# Reading a nanobody interface, mutation by mutation

The starting design is a nanobody (VHH) modelled against a carrier domain-containing protein from Streptomyces. All structures and binding effects here are computed predictions that experiments would have to confirm.

Target sequence: MTAAALLEILDDLRARPHAPDRAPVQHAALGYLTALVREGLDLDEQEPIPDDRPIGEVGVDSLLALELGDRIAEDIGVTLSAETLADQPTLRELADRLAAEVPAAAA

Starting nanobody: QVQLQESGGGLVQPGGSLRLSCAASGSISKMSLLGWYRQAPGKQRELVAAILYGGFTLYADSVKGRFTISRDNAKNTVYLQMNSLKPEDTAVYYCTAARILKRETYWGQGTQVTVSS

The predicted pose of the binder on its target:
């Protein structure tokens, strides 16, 4: 039995024939990123994670940023540059980038 | 190590409902992914529904509006409410739980759901 990968979730969303709107893919990408950050910071489900503040202000330090980058590359096949992560993007900005790149990379 | 055990599968007529349960031997409150996959004979396993850590839910297009995933952290249980069942929903349904960042993934043994007139 194979391990679950978020790529399977995102692949299912990309295959939707009626979805020229990218909002569902961005929503799934945002959920994925938020879940990784909550896991990395060991946060309760009730603790808010703002998606509109720089990730450093959310608590993502250099080590967690590298772990996120590795996981994203392995799960989705998108490589985020160290400069991209060092520029302190928001989770929303990262989700937008993932949503834009995942469908294009697979197609 | 967490063990997952599904229950609630069975034979049901088209248009009927079933509720699947997945009991975990340990805490699921910190899992970054809880989900249900299914596999029909001769087909690849496919996502049915997932809860990401933080409450985001995702559904396969084929089940949206008919199926609902939920969790009860106090009981360490994940549910799949399946309404308006169709013959195309016939499959083995697998529960999964994961900590994605740590690469800890657990699968149940599966429960058969058969929708037949």
């Amino acid at each position: 039995m194979t391990a679950a990968a978020l790529l399977e979730i995102l692949d299912d969303l990309r295959a939707r024939p009626h979805a020229p709107d990218r909002a569902p893919v961005q929503h799934a990408a945002l959920g994925y990123l938020t879940a990784l950050v909550r896991e990395g910071l060991d946060l309760d489900e009730q603790e808010p994670i703002p998606d509109d503040r720089p990730i450093g202000e959310v608590g993502v330090d250099s080590l967690l940023a590298l772990e996120l980058g590795d996981r994203i590359a392995e799960d989705i096949g998108v490589t985020l540059s160290a400069e991209t992560l060092a520029d302190q993007p928001t989770l929303r900005e990262l989700a937008d980038r993932l949503a834009a790149e995942v469908p294009a990379a697979a197609a | 190590q967490v063990q997952l055990q599904e229950s609630g599968g069975g034979l049901v007529q088209p248009g009927g409902s079933l509720r699947l349960s997945c009991a975990a031997s340990g805490s699921i409150s910190k899992m970054s992914l809880l989900g249900w996959y299914r596999q029909a004979p001769g087909k690849q396993r496919e996502l049915v529904a997932a809860i990401l850590y933080g409450g985001f839910t995702l559904y396969a297009d084929s089940v949206k509006g008919r199926f609902t995933i939920s969790r009860d952290n106090a009981k360490n249980t994940v549910y799949l409410q399946m309404n308006s069942l169709k013959p195309e929903d016939t499959a083995v349904y697998y529960c999964t739980a994961a900590r994605i960042l740590k690469r800890e993934t657990y699968w149940g043994q599966g429960t058969q759901v058969t929708v037949s007139s």

Numbering runs sequentially along each chain, not by an antibody scheme. The binder's CDR1 meets target A35, E39 and D42. CDR2 spreads from target I9 across the H27–E39 helical stretch to the loop at E45, while CDR3 lies against target E39, E67 and R71. Each candidate is made from, and compared with, the best design so far, called the parent.

## 1. I100Y/L101N

What follows from putting tyrosine and asparagine in place of two aliphatic CDR3 residues?

Result: The pair is predicted to be very harmful. In the parent, I100 rests on target L36 and R71, L101 rests on target E39 and E67, and both backbones hydrogen-bond to E39 and R71. The candidate finds no reliable binding position. Added bulk, added polarity or both may be responsible.

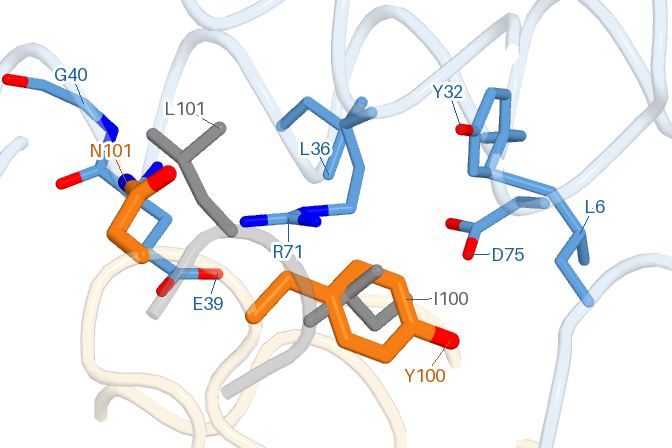
I100Y/L101N laid onto the parent's pose near target L36, E39 and R71, with old side chains gray, new ones orange and target residues blue. These views use one predicted model apiece and draw its polar contacts as dashes; the text goes by what most predictions agree on, which may be fewer bonds.

## 2. L58F

How does an aromatic ring do at CDR2 position 58?

Result: It is predicted to be harmless but no improvement, so the parent stays. Leucine touches target I9 and A28, whereas phenylalanine touches I9 and D12. The ring seems to trade one contact for another.

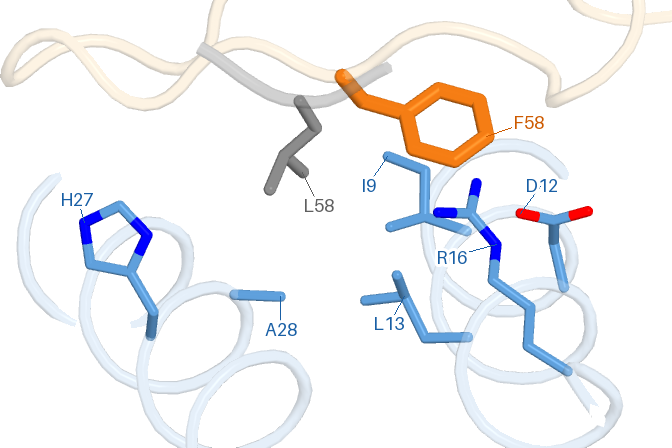
L58F beside target I9, D12 and A28.

## 3. Y53M/R103Q

What about methionine in CDR2 together with glutamine in CDR3?

Result: These mutations are expected to help, and the candidate becomes the parent. M53 keeps tyrosine's packing on target A35, R38, D44 and E45, though it loses E39 and a hydrogen bond to the L43 backbone. Q103 gives up a salt bridge to target E74, but hydrogen-bonds to target R71 where arginine had placed a like charge. Easing that repulsion may matter, although neither mutation is tested alone.

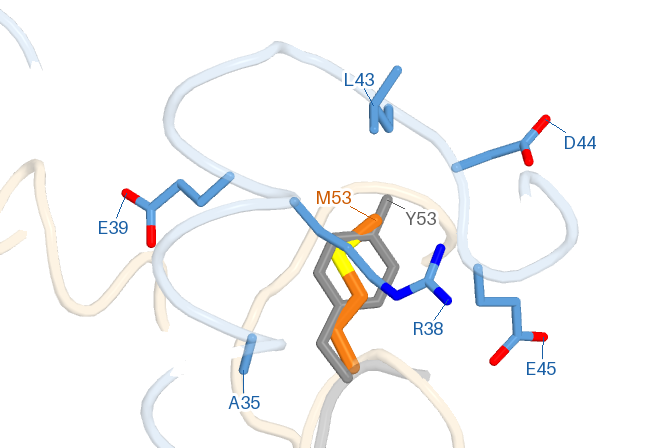
Y53M among target A35, R38, D44 and E45.

## 4. L33Y/M53E

How does the design respond to tyrosine in CDR1 and glutamate in CDR2?

Result: Together they are expected to hurt badly. L33 lies against target T2, while Y33 only grazes A5. E53 forms a salt bridge with target R38 but loses methionine's contacts with D44 and E45. Those acidic neighbours may repel glutamate, though the tyrosine could share the blame.

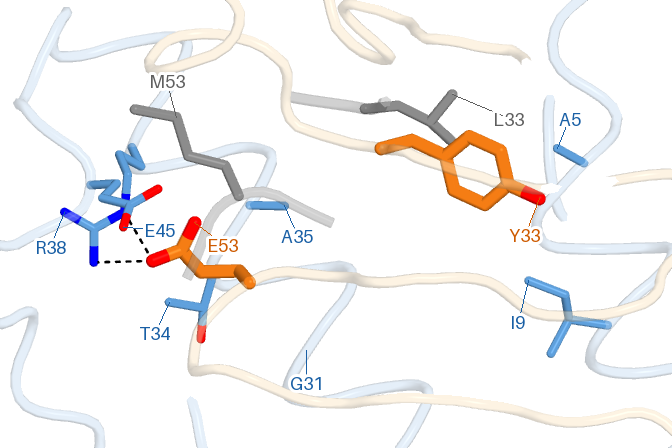
L33Y/M53E with target A5, A35, R38 and E45.

## 5. G54F

What happens when CDR2 glycine 54 becomes phenylalanine?

Result: The change is predicted to be severely harmful. Glycine only brushes target R38 and E45, and the ring does little more at E45 and Q46. Meanwhile, binder M53 loses target D44. The loop may depend on glycine's small size or backbone freedom.

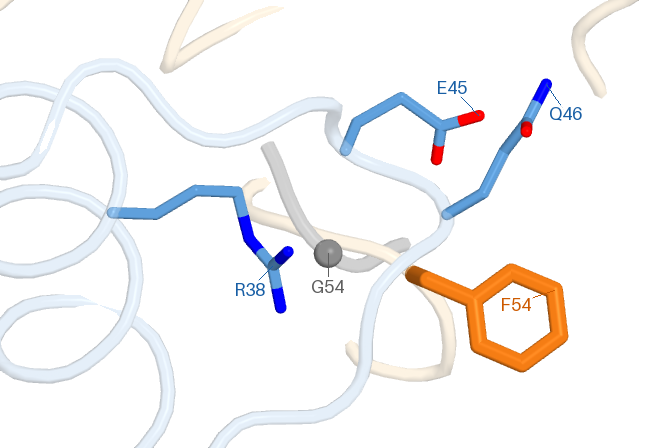
G54F near target R38, E45 and Q46.

## 6. G54H/L58Y

What do histidine and tyrosine bring to CDR2?

Result: This combination is expected to hurt. Y58 keeps target I9 and hydrogen-bonds to D12, but H54 barely reaches target R38 and E45, and binder S32 loses its packing on target E39. Given candidate 5, replacing glycine is the likelier cause.

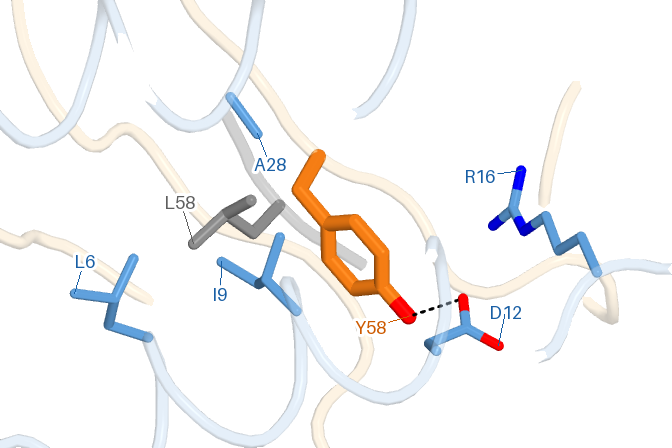
L58Y beside target I9 and D12.

## 7. L52Y/Q103K

How do tyrosine at CDR2 position 52 and lysine at CDR3 position 103 fare?

Result: They are predicted to be harmful. Y52 adds target A35 to leucine's contacts with G31 and Y32, but binder M53 loses A35, suggesting crowding. K103 restores the salt bridge to target E74 along with the like charge beside target R71. Either mutation could account for the setback.

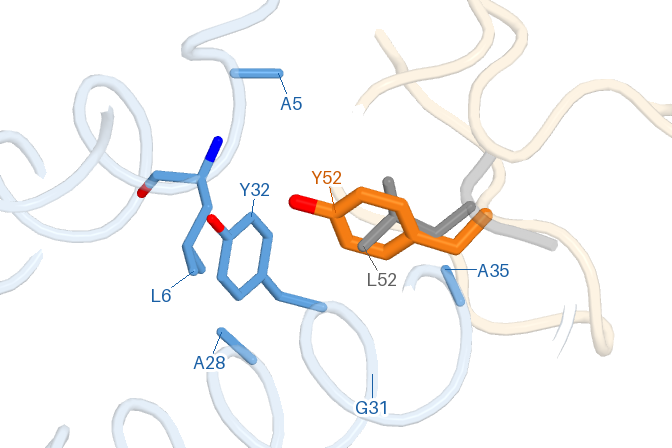
L52Y against target G31, Y32 and A35.

## 8. K102P

What does proline do at CDR3 position 102?

Result: It is expected to hurt greatly. The K102 backbone hydrogen-bonds to target E39, whereas the candidate has no dependable pose. Proline lacks a backbone NH and restricts loop shape, so it probably disrupts this grip.

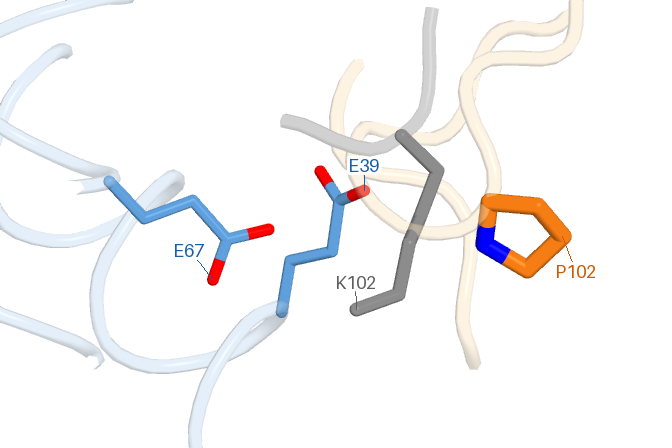
K102P laid onto the parent's pose near target E39 and E67.

## 9. L58F/Y59E

What comes of pairing phenylalanine 58 with a neighbouring glutamate in CDR2?

Result: The pair is predicted to be helpful and is carried forward. Leucine touches target L6 and I9, while F58 covers I9, D12 and L13. Y59 has no lasting contact, but the E59 backbone hydrogen-bonds to target R16. Binder D61 also engages target D12 and R16. Since L58F was neutral in an earlier parent, its value may depend on its surroundings.

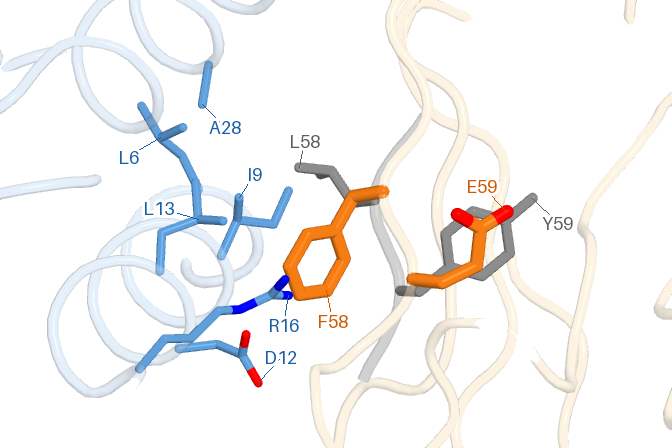
L58F/Y59E beside target I9, D12, L13 and R16.

## 10. F56Y/I100L

What is the effect of conservative swaps in CDR2 and CDR3?

Result: They are predicted to be harmless, with no clear gain, and are not kept. Y56 retains target H27 and A28 and adds G31. L100 loses packing on target L36 and R71 but keeps its backbone bond to E39. Binder L101 picks up L36 and a bond to target R71, which may compensate.

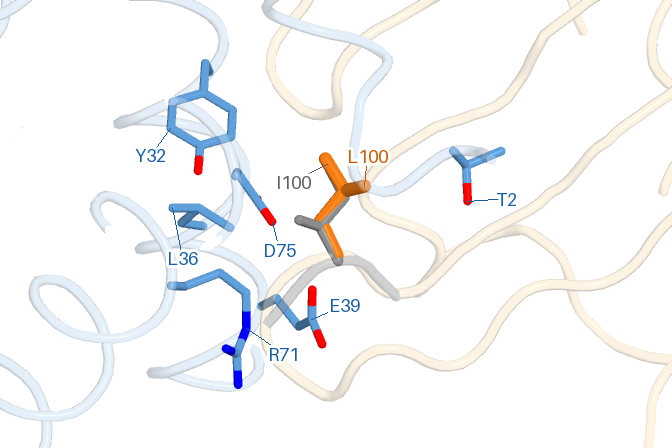
I100L near target Y32, L36, E39 and R71.

## 11. F58L

What if position 58 returns to leucine while E59 stays?

Result: The reversal is expected to hurt. Leucine holds target I9 but loses D12 and L13, and framework L47 loses target E8. This isolates a benefit of F58 in the current parent, probably from its broader coverage of the helix.

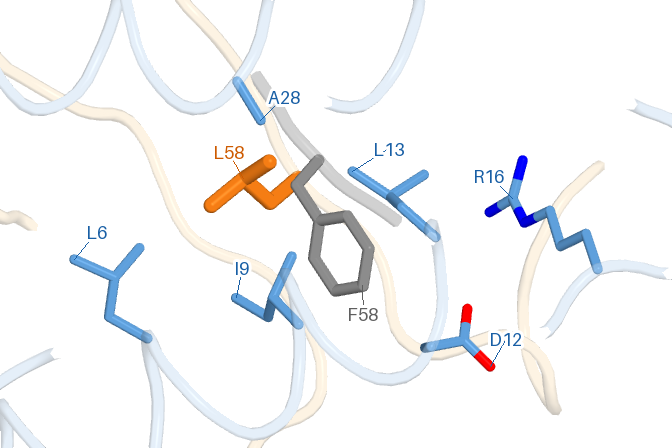
F58L beside target I9, D12 and L13.

## 12. S32P/F56R

How do proline in CDR1 and arginine in CDR2 affect the design?

Result: The mutations are predicted to be highly harmful. S32 normally sits against target A35 and hydrogen-bonds to E39, while F56 lies on target H27 and A28. No convincing pose emerges for the candidate. Losing the hydroxyl or putting a charge in place of the ring could each explain this.

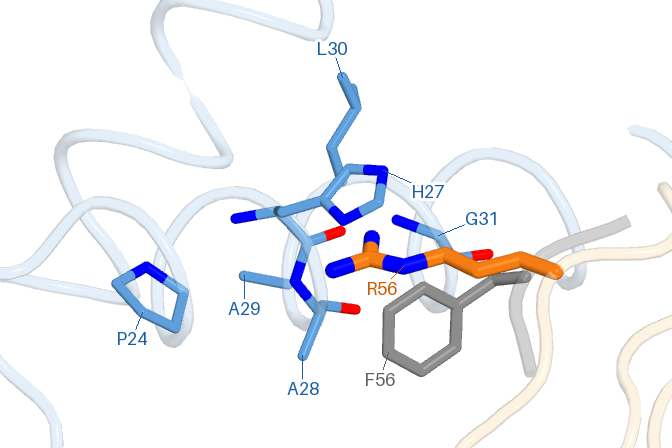
F56R laid onto the parent's pose near target H27, A28 and G31.

## 13. F56M/F58M

What happens when both CDR2 phenylalanines become methionine?

Result: The exchange is expected to hurt. M56 still touches target H27 and A28, but M58 keeps only I9. The backbone bonds from binder G54 to target E45 and binder E59 to target R16 also disappear. As in candidate 11, a non-aromatic residue at 58 covers less, which may explain part of the decline.

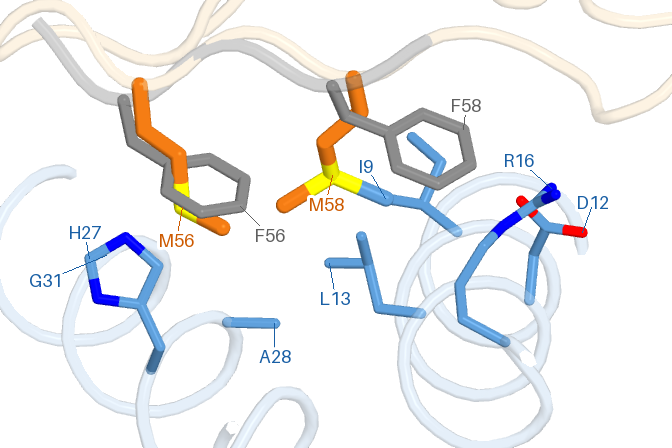
F56M/F58M with target I9, L13, H27 and A28.

## 14. S32R/L52F

What do larger side chains do at CDR1 position 32 and CDR2 position 52?

Result: They are predicted to be very harmful. The parent fits S32 against target A35 and E39, and L52 against target G31 and Y32, but the candidate cannot be placed with confidence. Arginine might seem suited to E39, yet either enlargement could overfill the space beside this helix.

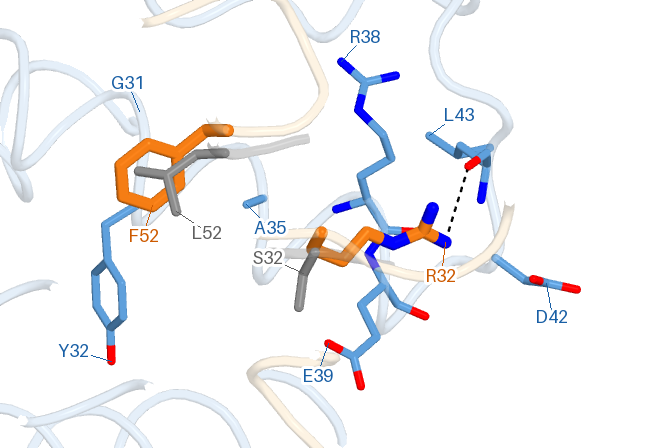
S32R/L52F near target G31, Y32, A35 and E39.

## 15. L33Q

How does glutamine do at CDR1 position 33?

Result: It is expected to help, giving a new parent. Leucine only rests on target T2. Glutamine hydrogen-bonds to the backbone of target A3 and A5 and packs against A4 and A5, while binder I100 also gains A4. The amide seems well matched to exposed backbone near the target's N-terminus.

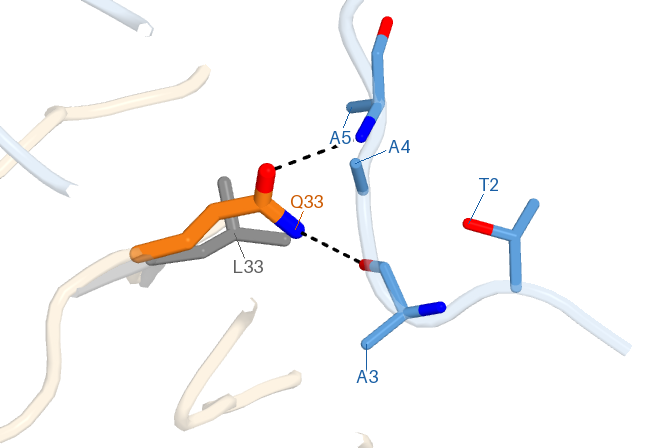
L33Q beside target T2, A3, A4 and A5.

## 16. G54N/E59Y

What follows from asparagine at 54 and a return to tyrosine at 59 in CDR2?

Result: This pair is expected to hurt substantially and is dropped. N54 bonds to the backbone of target G31 in place of glycine's bond to E45. Y59 loses the link to target R16, and binder Q33 loses target A3 and A4. The loops may have shifted, though the two mutations' effects cannot be separated.

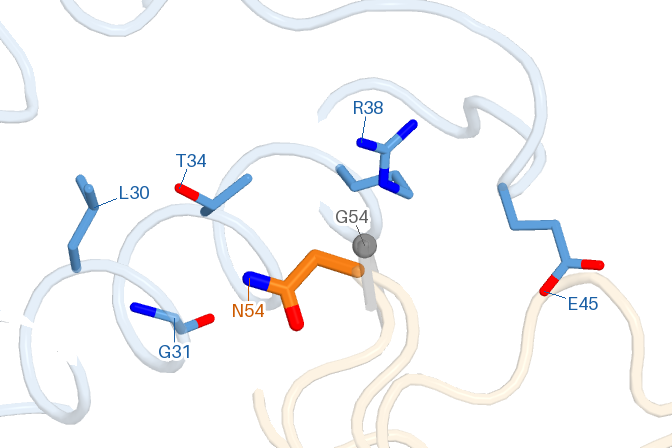
G54N near target G31, T34 and E45.

## The best design overall

Candidate 15 carries L33Q/Y53M/L58F/Y59E/R103Q. It is predicted to bind far better than the starting design, with a confidently modelled interface.

Its sequence: QVQLQESGGGLVQPGGSLRLSCAASGSISKMSQLGWYRQAPGKQRELVAAILMGGFTFEADSVKGRFTISRDNAKNTVYLQMNSLKPEDTAVYYCTAARILKQETYWGQGTQVTVSS

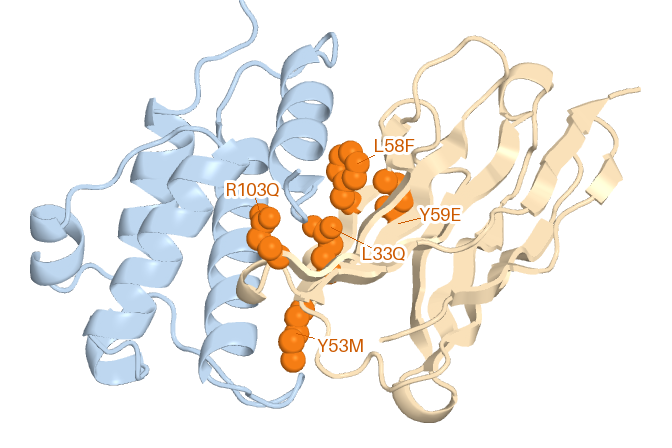
The whole final complex, with the target pale blue, the binder pale orange and side chains that differ from the start as orange spheres.

## What does this target want from a binder?

The predictions favor surrounding target E39 with hydrogen bonds from a small S32 and the backbone of binder residues 100–102, with aliphatic side chains at 100 and 101. Binder K30 and framework R71 add salt bridges to target D42 and E45.

In CDR2, they favor leucine at 52, methionine at 53, glycine at 54 and an aromatic ring at 56. Phenylalanine at 58 spans target I9, D12 and L13, with E59 and D61 meeting target R16. Glutamine suits binder position 33, facing exposed backbone, and appears to suit 103, beside target R71.

The clearest things to avoid are proline at 102 and replacing G54. Evidence from paired mutations also cautions against replacing S32, enlarging L52, or placing an acid at 53 or a positive charge at 56 or 103. A new salt bridge or hydrogen bond does not ensure better predicted binding when neighbouring contacts are lost.